Mutations in a minibinder against an Alcaligenaceae DUF3717 protein

The target was a DUF3717 domain-containing protein from Alcaligenaceae, possibly a single domain of it. The site was a largely helical surface with adjoining loops.

Target sequence: MDTPITLPELEQAINYWRHRAPSQGDESRLCAQAAALATPYALMIIGHRRDITPAELSQAARAAYQAWLDSRK

Starting minibinder, 94 residues: NEEEREEEREEARGEPGESPEEYRRGKRAILFLVDFLREMEEEADAGEYAEPPAIVELALSKFFERSPRLVRFAERKPKAREILERIRAKKAAQ

Computed backbone of the complex, before any changes:
């Protein structure tokens, strides 16, 4: 699916992973999925972008985002 | 409280070239990124996150360069102010 992704959608996906998959052992650790999504979020802000397509995401970020989309159903 | 009243004044005031929606979105993004950056730095206490913290801090720097209202907003938020001051110190050293 190649639907454009907005900044608020990336925020929701990041928050989903921040709460769903804490790192092992230490409760304050940020999961890899949230970290993978933070990069494109930051790059959109730097480039003054309102949206980004899934094809522009890294493989890890795209998988993390898709999993969040799937959880909404 | 006084913080909430100041924020209401900022939203009512407006800014040329920045819609109310853009300002609200920027505030949300700043709070989100500041919280995220601090969490990442805590996780990397002994080790280092070379990529995610740097790109996040750069994004915050761009927000502050682009919007005086967001700078004033960040100055009123302790966690964001710490990051803002860090960015200012790095620029002053250049």
């Amino acid at each position: 699916m190649d639907t454009p992704i907005t900044l608020p959608e990336l925020e929701q996906a990041i928050n989903y992973w921040r709460h769903r998959a804490p790192s092992q052992g230490d409760e304050s650790r940020l999961c890899a999925q949230a970290a993978a999504l933070a990069t494109p979020y930051a790059l959109m802000i730097i480039g003054h972008r309102r949206d980004i397509t899934p094809a522009e995401l890294s493989q890890a970020a795209r998988a993390a985002y898709q999993a969040w989309l799937d959880s909404r159903k | 409280n006084e913080e909430e009243r100041e924020e209401e004044r900022e939203e009512a005031r407006g800014e040329p070239g920045e819609s109310p929606e853009e300002y609200r979105r920027g505030k949300r993004a700043i709070l989100f990124l500041v919280d995220f950056l601090r969490e990442m730095e805590e996780e990397a206490d002994a080790g280092e996150y070379a990529e995610p913290p740097a790109i996040v801090e750069l994004a915050l720097s761009k927000f502050f360069e682009r919007s005086p209202r967001l700078v004033r907003f960040a100055e009123r938020k302790p966690k964001a102010r710490e990051i803002l001051e860090r960015i200012r110190a790095k620029k002053a050293a250049q």

The site included target E11, I14, N15 and R18 on one helical stretch, a loop from E27 to C31, and another helical stretch from A35 to I46, followed by H48. The binder faced it mainly with helices 2 and 3. All structures here were computed, and every outcome is a prediction from them, not a measurement. Each trial modified the baseline, the best design up to that point.

Trial 1 changed F to L at positions 32 and 36, both in helix 2, and E to G at loop position 43. F32 had touched target E11, I14 and Y41, and F36 target L30, A34 and A38. E43 had made a salt bridge with target R29 and a hydrogen bond to the L30 backbone. The variant scored far above the start and became the baseline. L32 kept the old partners and added target R18, L36 met target I14, R18 and L30, and G43 had no lasting contact. The smaller leucines may have fitted better around target I14 and R18, although no mutation was tested alone.

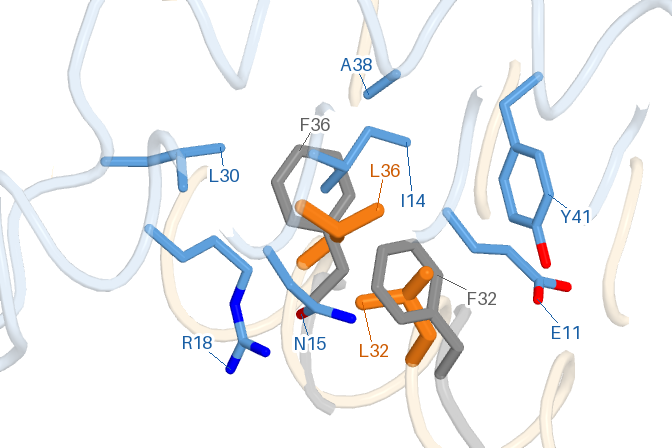
F to L at positions 32 and 36 near target I14, R18, L30 and Y41, with old side chains gray, new ones orange and target residues blue. The close-ups each come from a single predicted structure, whose polar contacts are dashed; the description keeps to bonds found in a majority of the models.

Trial 2 changed E to K at loop position 48, where the glutamate had formed a salt bridge with target R29. It scored level with the baseline and was not kept. K48 found no stable partner, so that bridge was probably dispensable.

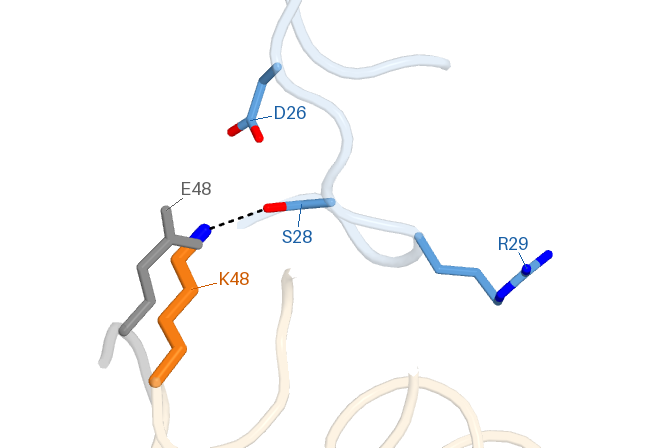
E to K at position 48, with target D26, S28 and R29.

Trial 3 changed F to L at position 63 in helix 3, where the ring had rested on target I45. Scoring above the baseline, it was carried forward. L63 still met target I45, while binder L36 gained target A38 and binder I55 gained target I46. A smaller hydrophobic side chain may have let both helices settle more closely.

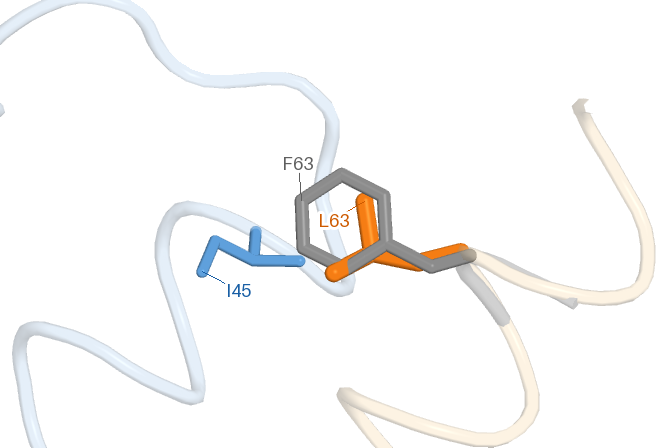
F to L at position 63, beside target I45.

Trial 4 changed L to Y at position 36, which had lain against target I14, R18, L30 and A38. The result scored far below the baseline and was dropped. Y36 touched target R18, A34 and A38 but lost I14 and L30, and binder L32 lost target R18. The hydroxyl-bearing ring was probably too bulky or polar for this mostly hydrophobic spot.

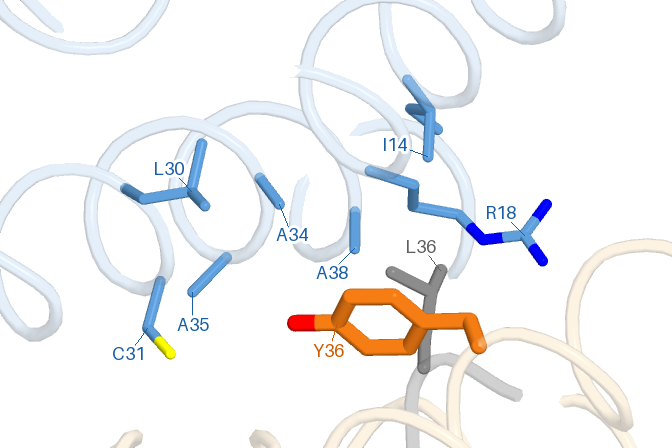
L to Y at position 36, among target I14, R18, L30, A34 and A38.

Trial 5 combined L to K at position 32 with A to I at 46 and E to D at 51, both in the loop. L32 had touched target E11, I14, R18 and Y41, E51 had touched target T39, and A46 had no regular partner. The combination scored below the baseline and was set aside. K32 hydrogen-bonded to target N15 but lost I14 and brought a positive charge near R18. I46 only grazed target A35, and D51 held no contact. Repulsion and lost packing were plausible causes, though the mutations were not separated.

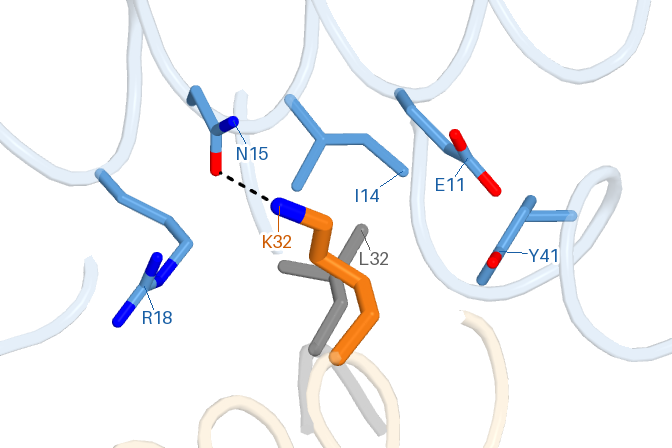
L to K at position 32, with target E11, I14, N15, R18 and Y41.

Trial 6 changed L to F at position 32 and, in helix 3, I to L at 55 and R to K at 66. L32 had the partners just described, and I55 had touched target A42, L43 and I46. R66 had hydrogen-bonded to target H48 and the backbone of I45 and I46. This design scored below the baseline, which stood. F32 lost target R18, L55 retained only target L43, and K66 made no steady contact. The larger ring or the loss of arginine's hydrogen bonds could have contributed.

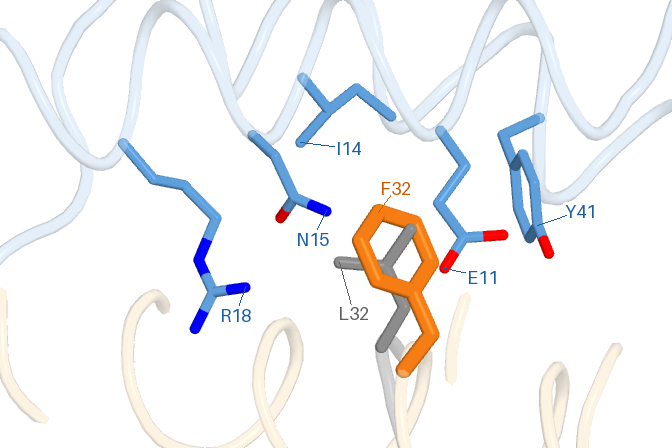
L to F at position 32, with target E11, I14, R18 and Y41.

Trial 7 changed L to R at position 36, I to F at 55 and A to W at 59. L36 had met target I14, R18, L30 and A38, while I55 and A59 in helix 3 together covered target A42, L43, I45 and I46. It scored far below the baseline and was discarded. The binder shifted, with R36 hydrogen-bonding to target T39 and the A35 backbone, F55 disengaged, and W59 on target T39, L43 and I46. Added charge and bulk likely disrupted the hydrophobic fit.

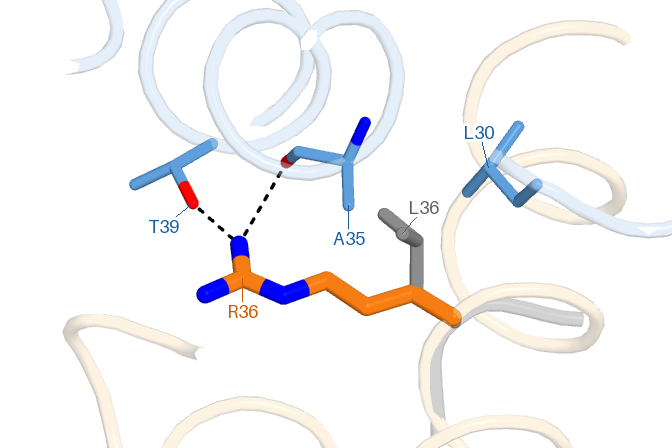
L to R at position 36 near target L30, A35 and T39, with the old binder laid onto the new pose.

Trial 8 changed R to L at position 38 and E to N at 42, in helix 2, and F to W at 73, in helix 4. Only E42 had reached the target, brushing S28. The variant scored about even with the baseline and was not adopted. None of the new residues held a contact, which probably explained the indifference, although binder I55 lost target I46.

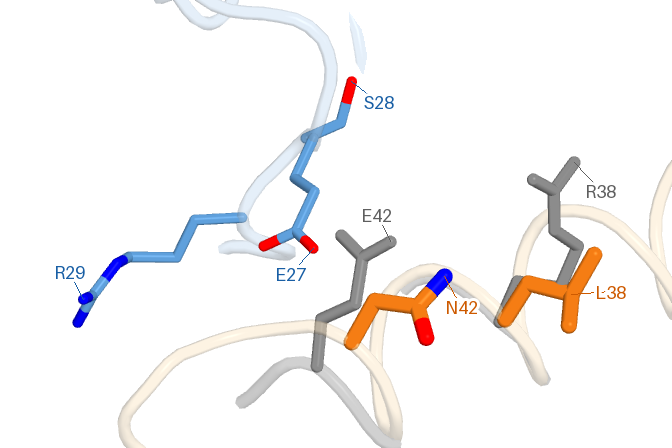
E to N at position 42 and R to L at 38, with target E27, S28 and R29.

Trial 9 changed only I to L at position 55, which had touched target A42, L43 and I46. It scored on a par with the baseline, and isoleucine stayed. L55 kept just target L43, and binder L36 lost target A38. That these losses were tolerated suggested the drop in trial 6 involved position 32, 66 or both.

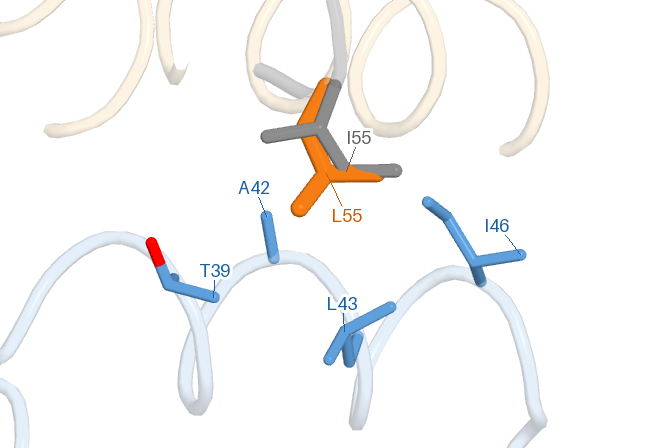
I to L at position 55, facing target T39, A42, L43 and I46.

Trial 10 isolated E to N at position 42, previously in slight contact with target S28. It scored much like the baseline and was not retained. N42 skimmed target E27 and S28, probably too lightly to matter. Binder I55 lost target A42 and I46 without evident cost.

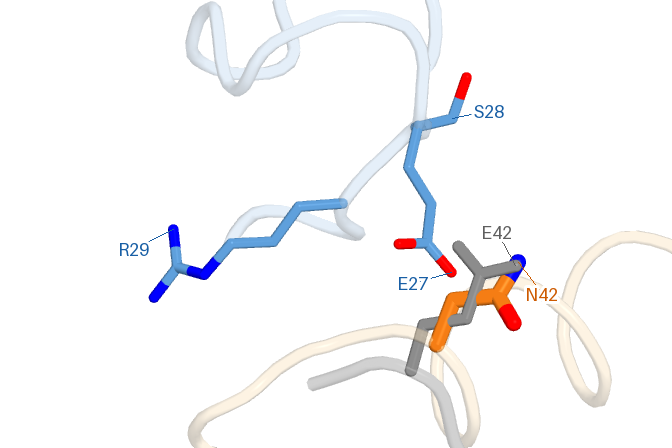
E to N at position 42, beside target E27, S28 and R29.

Trial 11 changed I to V at position 30, a helix 2 residue without a persistent target contact. The two designs scored alike, so the baseline remained. V30 also stayed off the interface, where losing a methyl group apparently mattered little.

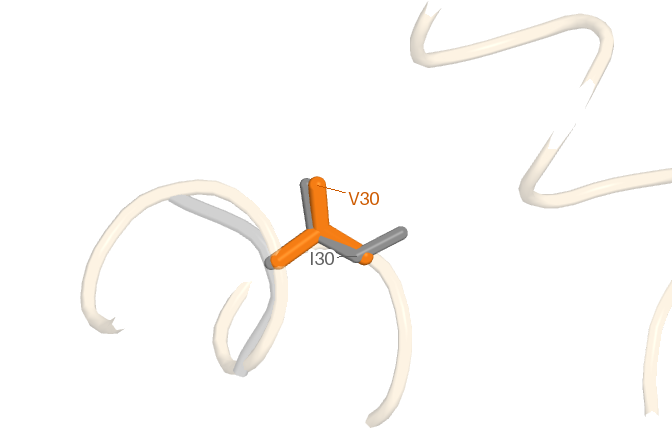
I to V at position 30, with no target residue close enough to draw.

Trial 12 changed L to Y at position 32, which had packed against target E11, I14, R18 and Y41. Tyrosine scored below leucine and was rejected. It hydrogen-bonded to target N15 and the E11 backbone but lost I14 and R18. Binder D35 also lost its salt bridge to target R18, and binder L36 lost target I14. The new hydrogen bonds apparently did not repay the disturbed packing.

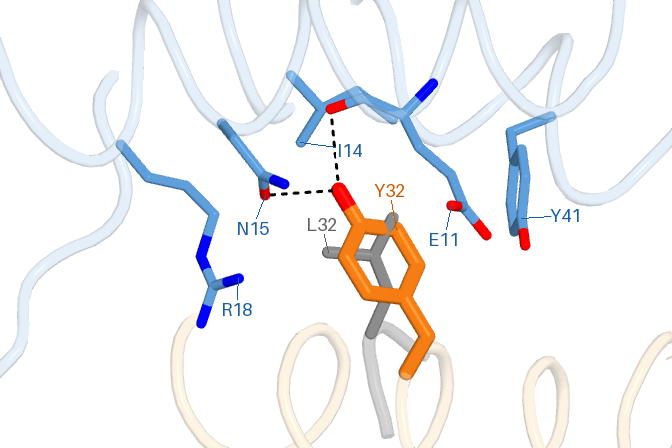
L to Y at position 32, among target E11, I14, N15, R18 and Y41.

Trial 13 changed R to Q at position 28, L to E at 33 and E to Y at 42, all in helix 2. R28 had formed a salt bridge with target E11, L33 had touched target Y41 and I45, and E42 had grazed target S28. The set scored below the baseline and was dropped. In a shifted pose, Q28 hydrogen-bonded to target N15 and E33 to target T39, while Y42 had no stable partner. Binder D35 lost its bridge to target R18. Losing these bridges and placing a charge at a hydrophobic position may both have hurt.

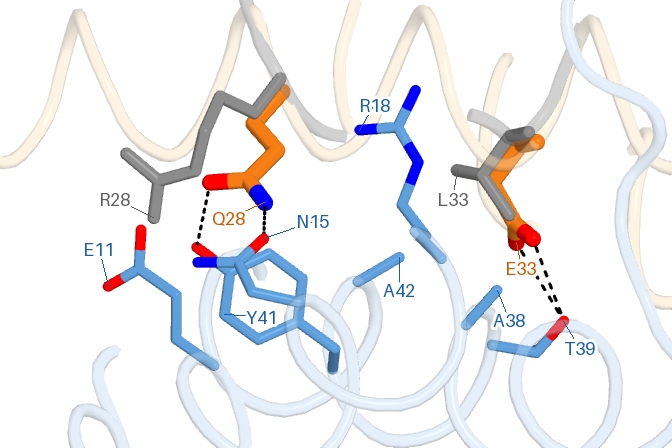
R to Q at position 28 and L to E at 33 near target E11, N15, T39 and Y41, with the old binder laid onto the new pose.

Trial 14 changed A to P at loop position 44, which had no consistent target contact. It scored above the baseline and replaced it. P44 packed against target E27, binder D45 gained a salt bridge with target R29, and binder R28 added packing on target E11. Binder L33 lost target I45, I55 lost target A42, and E39 lost its bridge to target R18. Proline restricts the backbone and may have held the loop in a shape that suited the target's loop.

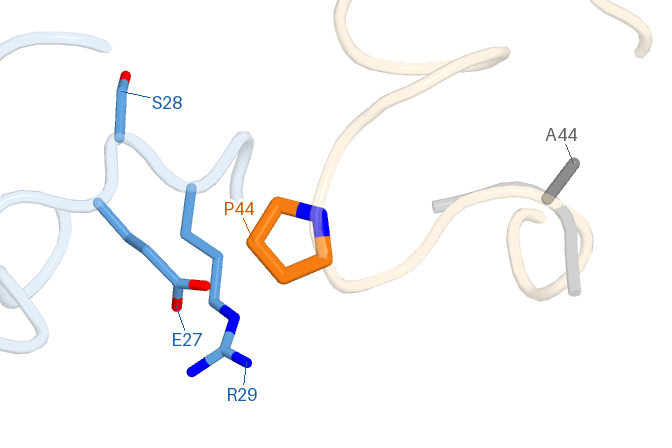
A to P at position 44 near target E27, S28 and R29, with the old binder laid onto the new pose.

Trial 15 changed A to W at position 59, where alanine had sat against target A42, I45 and I46. The mutation scored far below the baseline and was discarded. W59 lay on target T39, L43 and I46 as the binder shifted, breaking the bridge from R28 to target E11 and taking L32 off target E11 and R18. The original pose probably had no room for tryptophan, which may also explain much of trial 7.

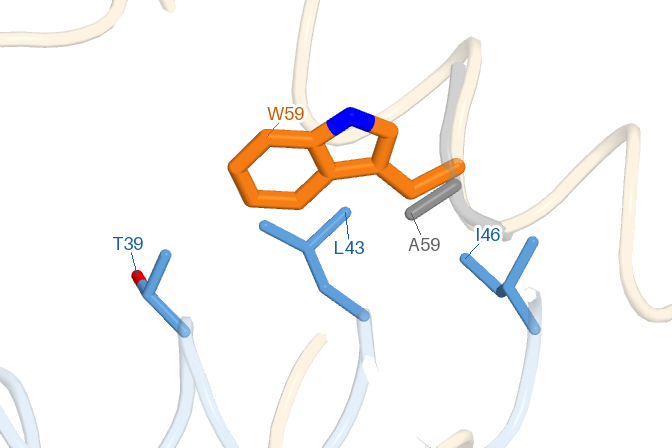
A to W at position 59 near target T39, L43 and I46, with the old binder laid onto the new pose.

Trial 16 changed R to Q at position 25, R to Y at 28 and E to D at 39, along helix 2. R25 had brushed target P8, R28 had paired with target E11, and E39 had rested on target L30. Together they scored below the baseline and were not kept. The pose moved, with Q25 on target L7, Y28 hydrogen-bonding to target N15 and the E11 backbone, and D39 to the target L30 backbone. Binder L32 lost target E11 and R18, and L33 lost target Y41. As in trial 13, removing R28 was a plausible but unisolated cause.

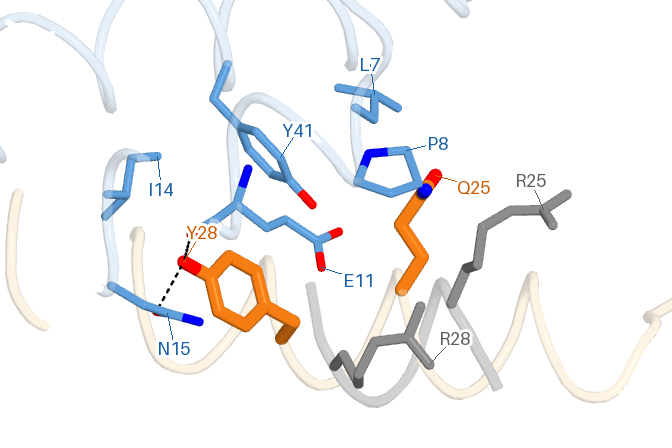
R to Y at position 28 and R to Q at 25, with target L7, P8, E11, N15 and Y41.

Trial 17 changed L to M at position 33, which had touched target Y41. It scored roughly level with the baseline, so leucine stayed. M33 reached target Y41 and I45, and binder A29 gained target Y41. Either hydrophobic side chain seemed adequate.

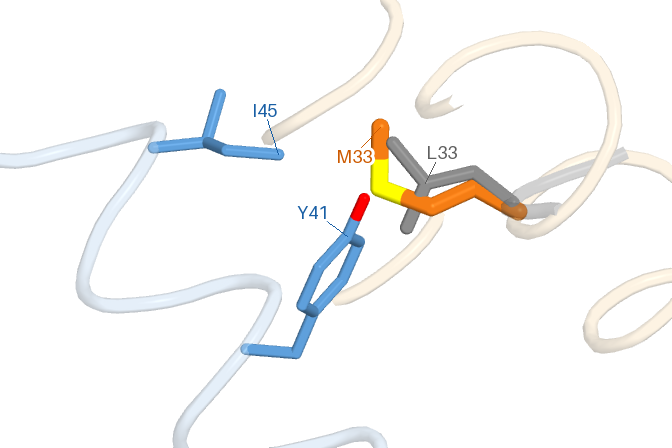
L to M at position 33, beside target Y41 and I45.

The best design came from trial 14, carrying F to L at positions 32, 36 and 63, E to G at 43 and A to P at 44. It scored far above the start, and its interface was predicted with confidence.

Final sequence: NEEEREEEREEARGEPGESPEEYRRGKRAILLLVDLLREMEEGPDAGEYAEPPAIVELALSKLFERSPRLVRFAERKPKAREILERIRAKKAAQ

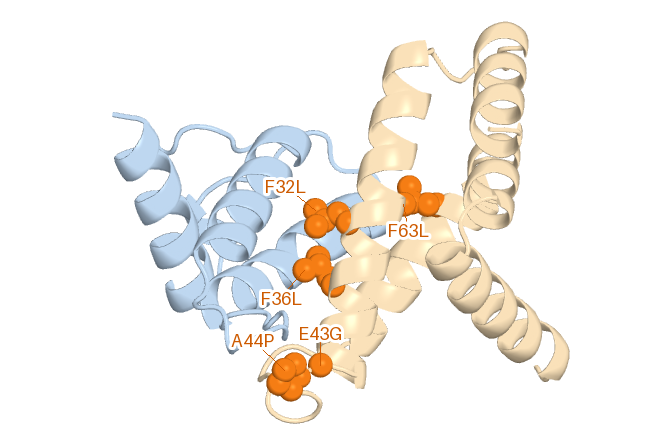
The final complex, with the target pale blue, the binder pale orange and side chains that differ from the start as orange spheres.

The predictions favored moderately sized hydrophobic side chains at the center of the interface: leucines at binder positions 32 and 36 around target I14, leucine or methionine at 33 on target Y41, and leucine at 63 on target I45. Position 59 favored a small alanine against target A42, I45 and I46, while 55 accepted isoleucine or leucine. In the loop, proline at 44 was preferred, with D45 pairing with target R29. The favored design also kept R28 and D35 opposite target E11 and R18, and R66 on the target backbone near H48, though none was tested alone. The predictions argued against aromatic bulk at 32, 36, 59 and 63 and, less certainly, against charges at 32, 33 and 36, even when these brought new hydrogen bonds.